The target is a Roadblock/LAMTOR2 domain-containing protein from Desulfuromonadales.

Target sequence: MSAAKRFAQRITQVNGVASFVLTRSDGLVVVHNLADPDDLATTVTLAGANALAIRKTIGFSQFKYLFLPHRHGEHLLIFSLDKYFLGVQVRDDCDSAALIEEISGYLQSLLSQGRPD

Starting nanobody: QVQLQESGGGTVQPGGSLKLSCSAAPERPLPIMLMGWFRQAPGQEREFVAGIILEGGRTYYADSVKGRFTISRDNAMNAVYLQMNSVKAEDTAVYYCAADYFITPPDSEEGYDYWGQGTQVTVSS

This is the structural model for those sequences.
Amino acid sequence: MSAAKRFAQRITQVNGVASFVLTRSDGLVVVHNLADPDDLATTVTLAGANALAIRKTIGFSQFKYLFLPHRHGEHLLIFSLDKYFLGVQVRDDCDSAALIEEISGYLQSLLSQGRPD
Amino acid sequence: QVQLQESGGGTVQPGGSLKLSCSAAPERPLPIMLMGWFRQAPGQEREFVAGIILEGGRTYYADSVKGRFTISRDNAMNAVYLQMNSVKAEDTAVYYCAADYFITPPDSEEGYDYWGQGTQVTVSS
């Protein structure tokens, strides 16, 4: 099983994850469980790139995540992971804060142990 | 883990038709996203035939089978079918069903972690 598949398995074990896409910062889709990832992958890549550009311009640290709530549907979370962006669609019936903490902790553990690939 | 069961293999005359079936039994509460068919003739490398993304139903075909083979699905059963029409001698092979919970572009053999045992298709007159 590839590193991308092991990453995918771990992300989908988090309670509340409906679907996800992992992209490289250049837009290449690495792994996902969506019927059609293109719109989400584009959104995740552009939003992540813009957040990095903004924090670089104003001198802030690397952003950790973006949370885009949806009133009547799945929320969108975007995480930065080295040269990758992770987009997660989150069910609205779960504790988003707990999910964010679990995913953030996992991503941090990967950065501490080496690259996630 | 996914358990895969192929059926429907056999002998068919050139120009004839045959339908292969594959059912998947996932062991996680997670939908199977990708199923496909590969084939291997004696002395040849295993090659992609057709694939389907179960949600949405988007299909993909090898150029050698386009217009002759059709992949379809039954999501309630976690099953896929390969309708083989206008078969040729070159279609003789062991046909393997494959599946995955995740999609890793580009479409290739490495994108499928779970494989069936194979079913023989023989095209002979």

Every structure here is modeled, and every verdict on binding is a prediction from a computed interface score, not a measurement.

What happens with L to A at position 30 of the nanobody, numbering straight along the chain? This CDR1 leucine rests against the target's T12. The mutant ranks far lower than the starting design, our first reference, and cannot be placed reliably on the target. Alanine may be too short to supply the same packing.

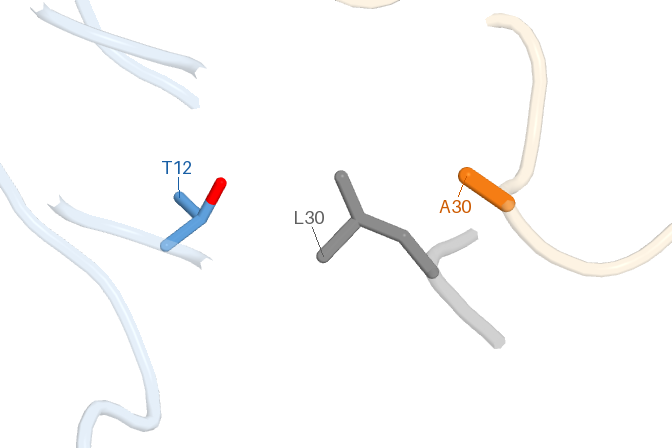
L to A at position 30 near target T12, with the old side chain gray, the new one orange and the target's residues blue. Dashes in these pictures mark polar contacts in a single prediction; the description keeps to bonds found in a majority of the models.

How about D to R at position 100 with I to L at position 103? In CDR3, D100 forms a salt bridge with the target's K5, while I103 lies against target H32 and shares a backbone hydrogen bond with it. The pair is predicted to be very damaging, leaving no convincing binding mode. Arginine probably repels the lysine, though either mutation could be responsible.

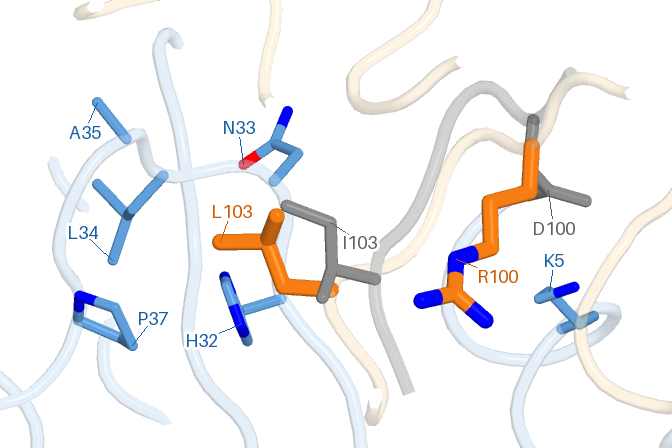
D to R at position 100 and I to L at position 103, overlaid on the reference pose near target K5 and H32.

Is there room for G to A at position 111? The glycine's backbone hydrogen-bonds to target K5. The calculation disfavors the change. That bond survives and the binder's E110 adds another, but its T104 loses contact with target K5, and its P105 with target V29. The added methyl may nudge CDR3 out of position.

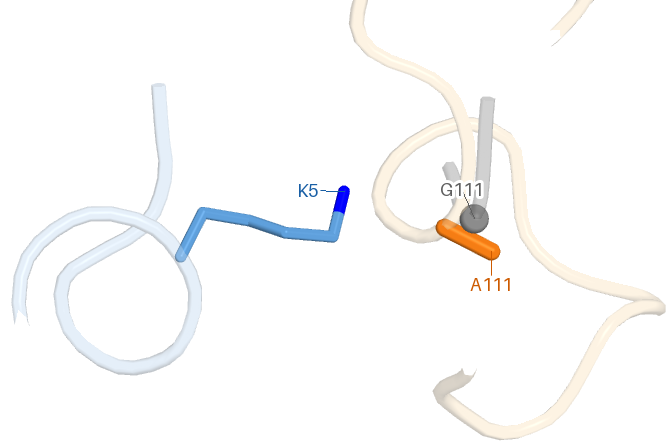
G to A at position 111 beside target K5.

What about L to N at position 30 plus G to E at position 111? The original residues touch the target's T12 and K5, respectively. This mutant is far inferior by the score, and its placement is uncertain. Lost hydrophobic packing, reduced backbone freedom or both could account for it.

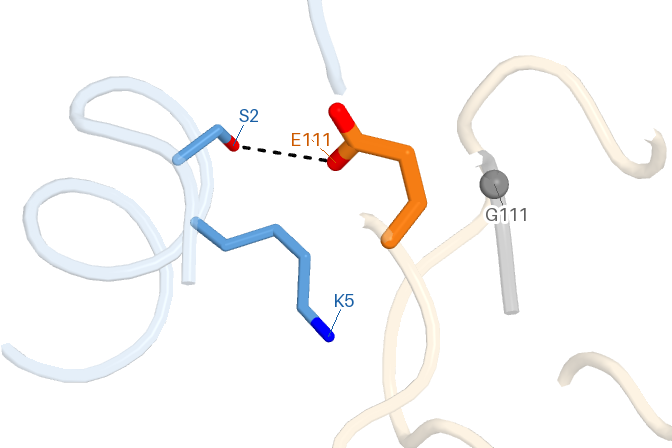
G to E at position 111 near target S2 and K5.

What does M to L at position 33 do? The methionine sits against the target's loop residues N33 and L34. The swap is predicted to be very harmful, with no dependable complex. Leucine is also hydrophobic, so methionine's reach and flexible, unbranched shape may be what counts.

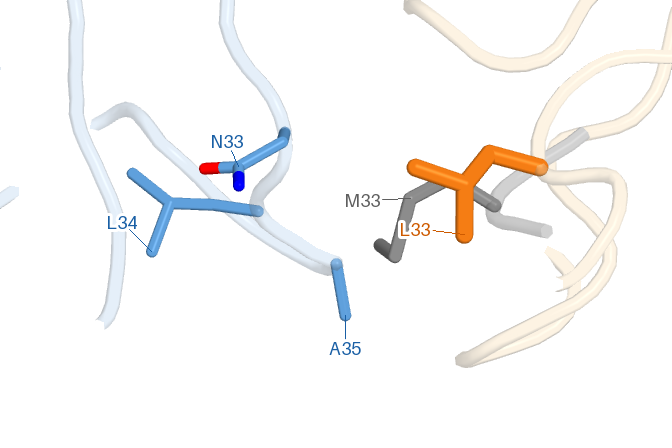
M to L at position 33 by target N33, L34 and A35.

How does I to F at position 103 fare? Isoleucine meets target H32 through both packing and a backbone hydrogen bond. The mutant ranks much lower and has no trustworthy pose. A bulky ring might keep the two backbones from pairing.

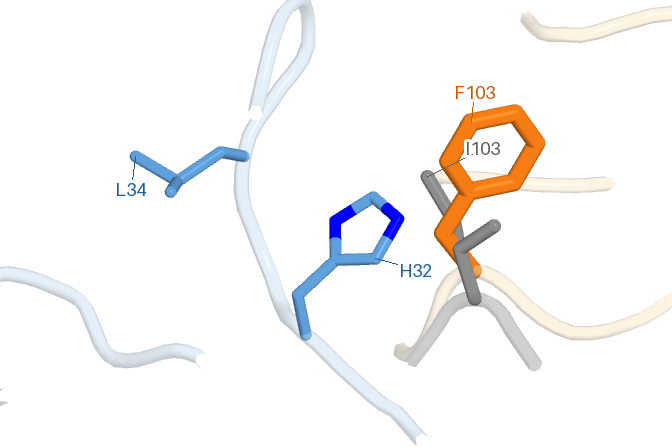
I to F at position 103 near target H32 and L34.

And P to L at position 105? This CDR3 proline leans on the target's V29. The mutation is predicted to be advantageous, and the mutant becomes the reference. The contacts don't explain why: L105 has no stable partner, and the binder's R58 loses its salt bridge to target D36. Removing proline's backbone constraint may let the loop settle differently.

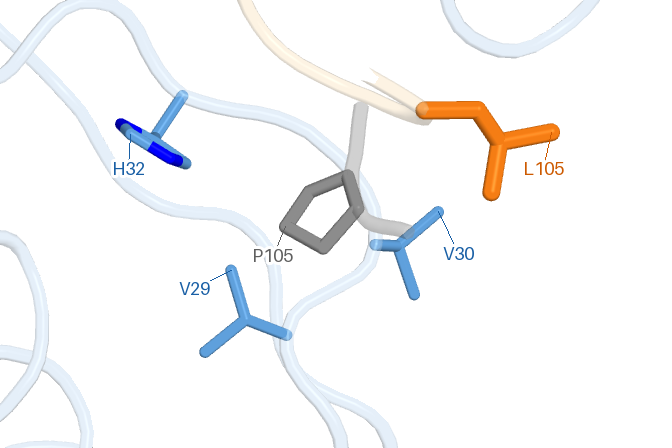
P to L at position 105 near target V29, V30 and H32.

What follows from E to D at position 55 with T to P at position 104? E55, in CDR2, touches target A35, and T104 contacts target V31, as well as K5 in the starting design. The calculation strongly disfavors the pair and finds no clear binding mode. Proline could distort CDR3, but its effect can't be separated from that of the shorter acid.

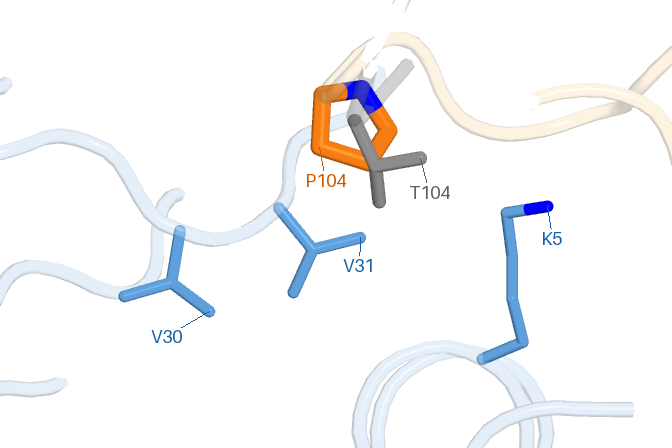
T to P at position 104, overlaid on the reference pose near target K5, V30 and V31.

What if F to L at position 102 accompanies I to Y at position 103? F102 nestles among the target's helical K5, A8, Q9 and T12 and its strand residue F20, while I103 pairs with target H32. The result is far inferior by the score, with no reliable placement. Leucine may underfill one site, or tyrosine crowd the other.

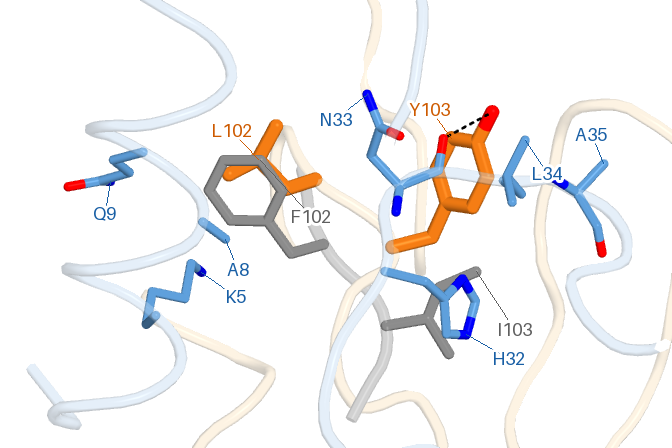
F to L at position 102 and I to Y at position 103 near target K5, A8, Q9 and H32.

How about R to S at position 28 and Y to I at position 114? R28 hydrogen-bonds to target T12, and Y114 only grazes target M1. Together the mutations are predicted to be harmful. Neither new residue keeps a steady hold on the target, perhaps because both have less reach.

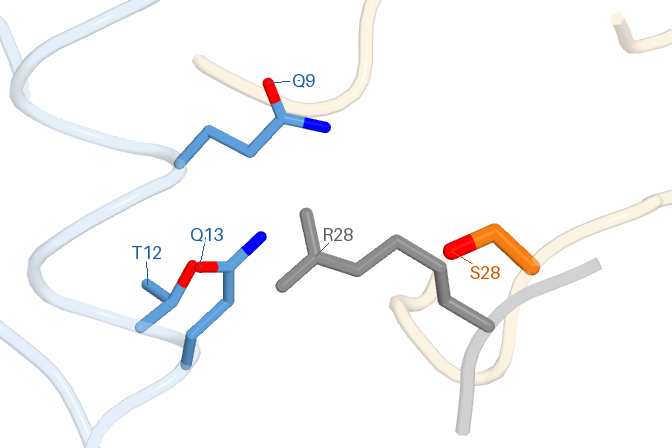
R to S at position 28 near target Q9, T12 and Q13.

What comes of D to E at position 100 with T to V at position 104? D100 pairs with the charge of target K5, and T104 touches target V31. The mutant ranks far lower, and its pose is unresolved. Glutamate keeps the charge and valine the shape, so the acid's length or threonine's hydroxyl may matter.

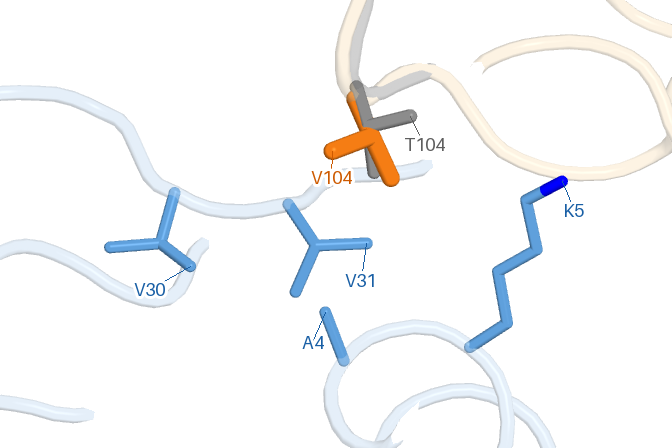
T to V at position 104 near target K5, V30 and V31.

Does F to W at position 102 change things? Phenylalanine sits between the target's helix and its F20. Tryptophan is disfavored by the calculation. It keeps most of those contacts, but target T12 loses touch with it and with the binder's R28 and L30. The larger ring may ease CDR1 away from the helix.

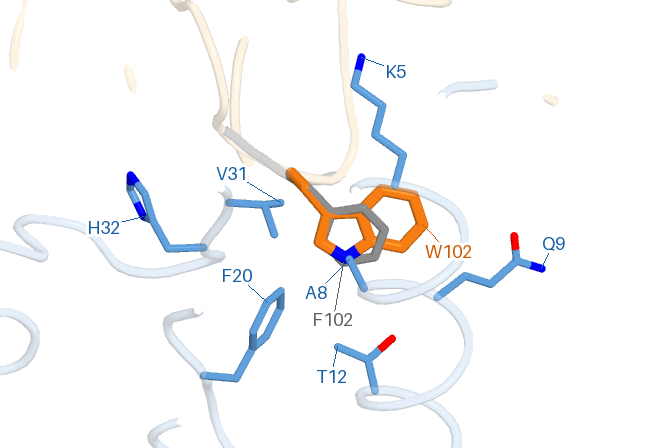
F to W at position 102 among target K5, A8, Q9, T12 and F20.

What about M to W at position 33 alongside D to Q at position 113? M33 lies against target N33 and L34, and D113 makes a second salt bridge to target K5. The combination is predicted to be very damaging, and no credible complex emerges. Crowding at the loop and the lost negative charge are both plausible causes.

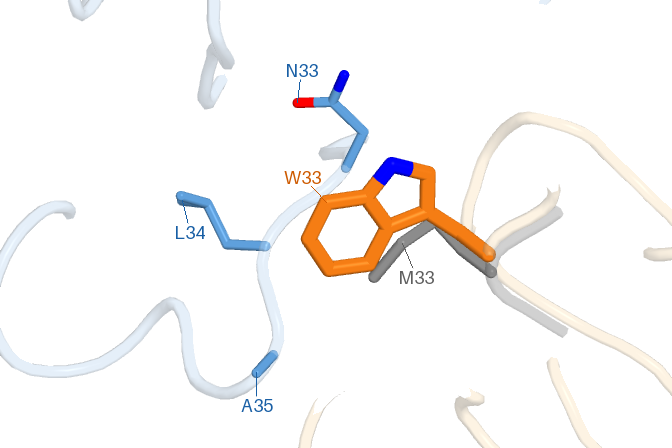
M to W at position 33 by target N33, L34 and A35.

How does a charge reversal, E to R at position 55, play out? The glutamate rests on target A35. This mutant is superior by the score and becomes the reference. R55 still touches A35, and the binder's R28 gains packing against target Q9. A positive charge may better suit the target's nearby D36 and D38, although R55 forms no salt bridge.

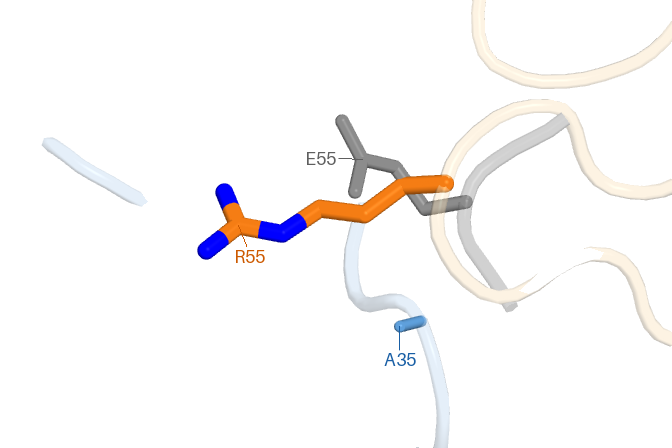
E to R at position 55 beside target A35.

Next door, what does G to W at position 56 do? The glycine just brushes target A35. The calculation strongly disfavors the mutant. Tryptophan does pack against A35, so the contacts alone don't explain the drop. This CDR2 turn may need glycine's flexibility or small size.

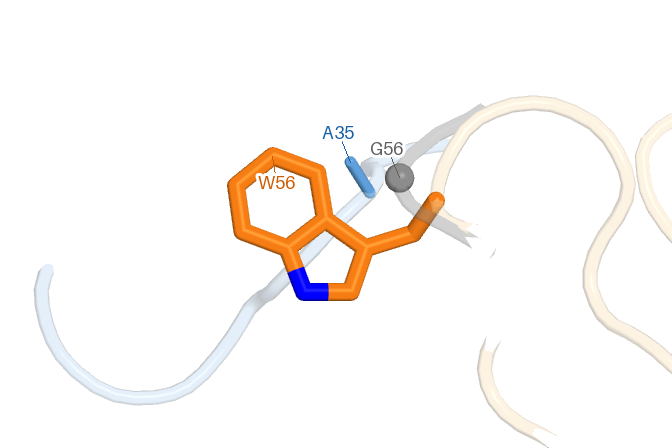
G to W at position 56 beside target A35.

What of G to N at position 56 with F to R at position 102? G56 skims target A35, while F102's partners now include target V31. The mutant ranks far lower and cannot be positioned with confidence. Burying a charge near the target's A8, F20 and V31 is probably costly, though losing glycine may contribute.

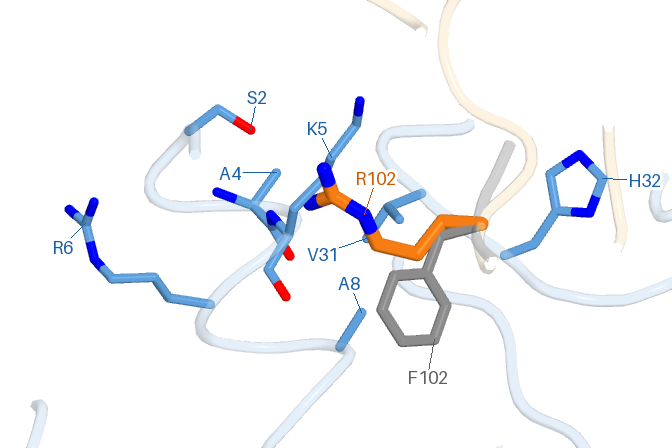
F to R at position 102, overlaid on the reference pose near target K5, A8 and V31.

How do I to V at position 103 and L to R at position 105 fare together? I103 pairs with target H32, and L105 has no lasting contact. The pair is predicted to be helpful and is carried forward. V103 keeps both the packing and the backbone bond, R105 finds no stable partner, and the binder's R58 gains a salt bridge to target D38. Valine's beta-branched shape suits strand pairing and extra positive charge may suit the target's acidic patch, but neither mutation can be credited alone.

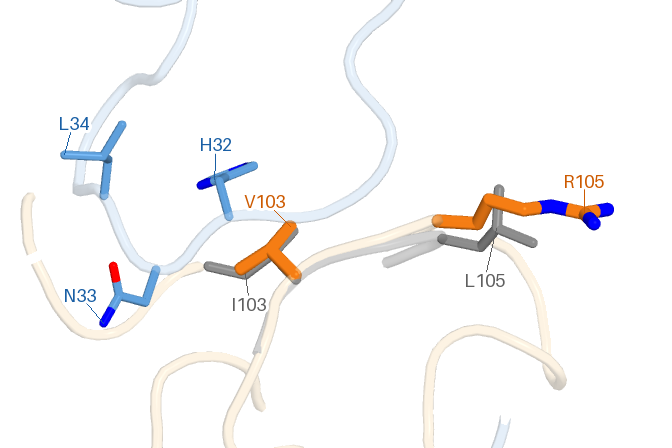
I to V at position 103 and L to R at position 105 near target H32, N33 and L34.

That mutant is the best overall, ranking far higher than the start, with a confidently modeled interface. It carries E to R at position 55, I to V at position 103 and P to R at position 105.

Final nanobody: QVQLQESGGGTVQPGGSLKLSCSAAPERPLPIMLMGWFRQAPGQEREFVAGIILRGGRTYYADSVKGRFTISRDNAMNAVYLQMNSVKAEDTAVYYCAADYFVTRPDSEEGYDYWGQGTQVTVSS

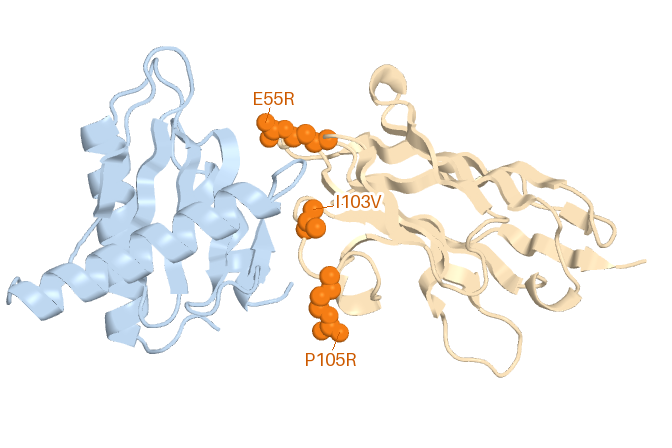
The final complex, with the target pale blue, the binder pale orange and side chains that differ from the start as orange spheres.

The predictions favor a binder whose CDR3 surrounds the target's K5, with aspartates at 100 and 113, threonine at 104, and backbone hydrogen bonds from E110 and G111. They prefer phenylalanine at 102, between the target's helix and strands, and a compact, beta-branched residue at 103 to pair with target H32. In CDR1, they favor methionine at 33 against the target's loop and leucine at 30, even though its contact fades in the final model, while R28 reaches target Q9. In CDR2, arginines at 55 and 58 suit the target's stretch from A35 to D38.

Position 105 appears to have some freedom and need not touch the target. Elsewhere, the calculations argue against larger rings at 102, aromatics at 103, replacing the glycines at 56 and 111, and assuming that a conservative swap such as M to L at position 33 is safe.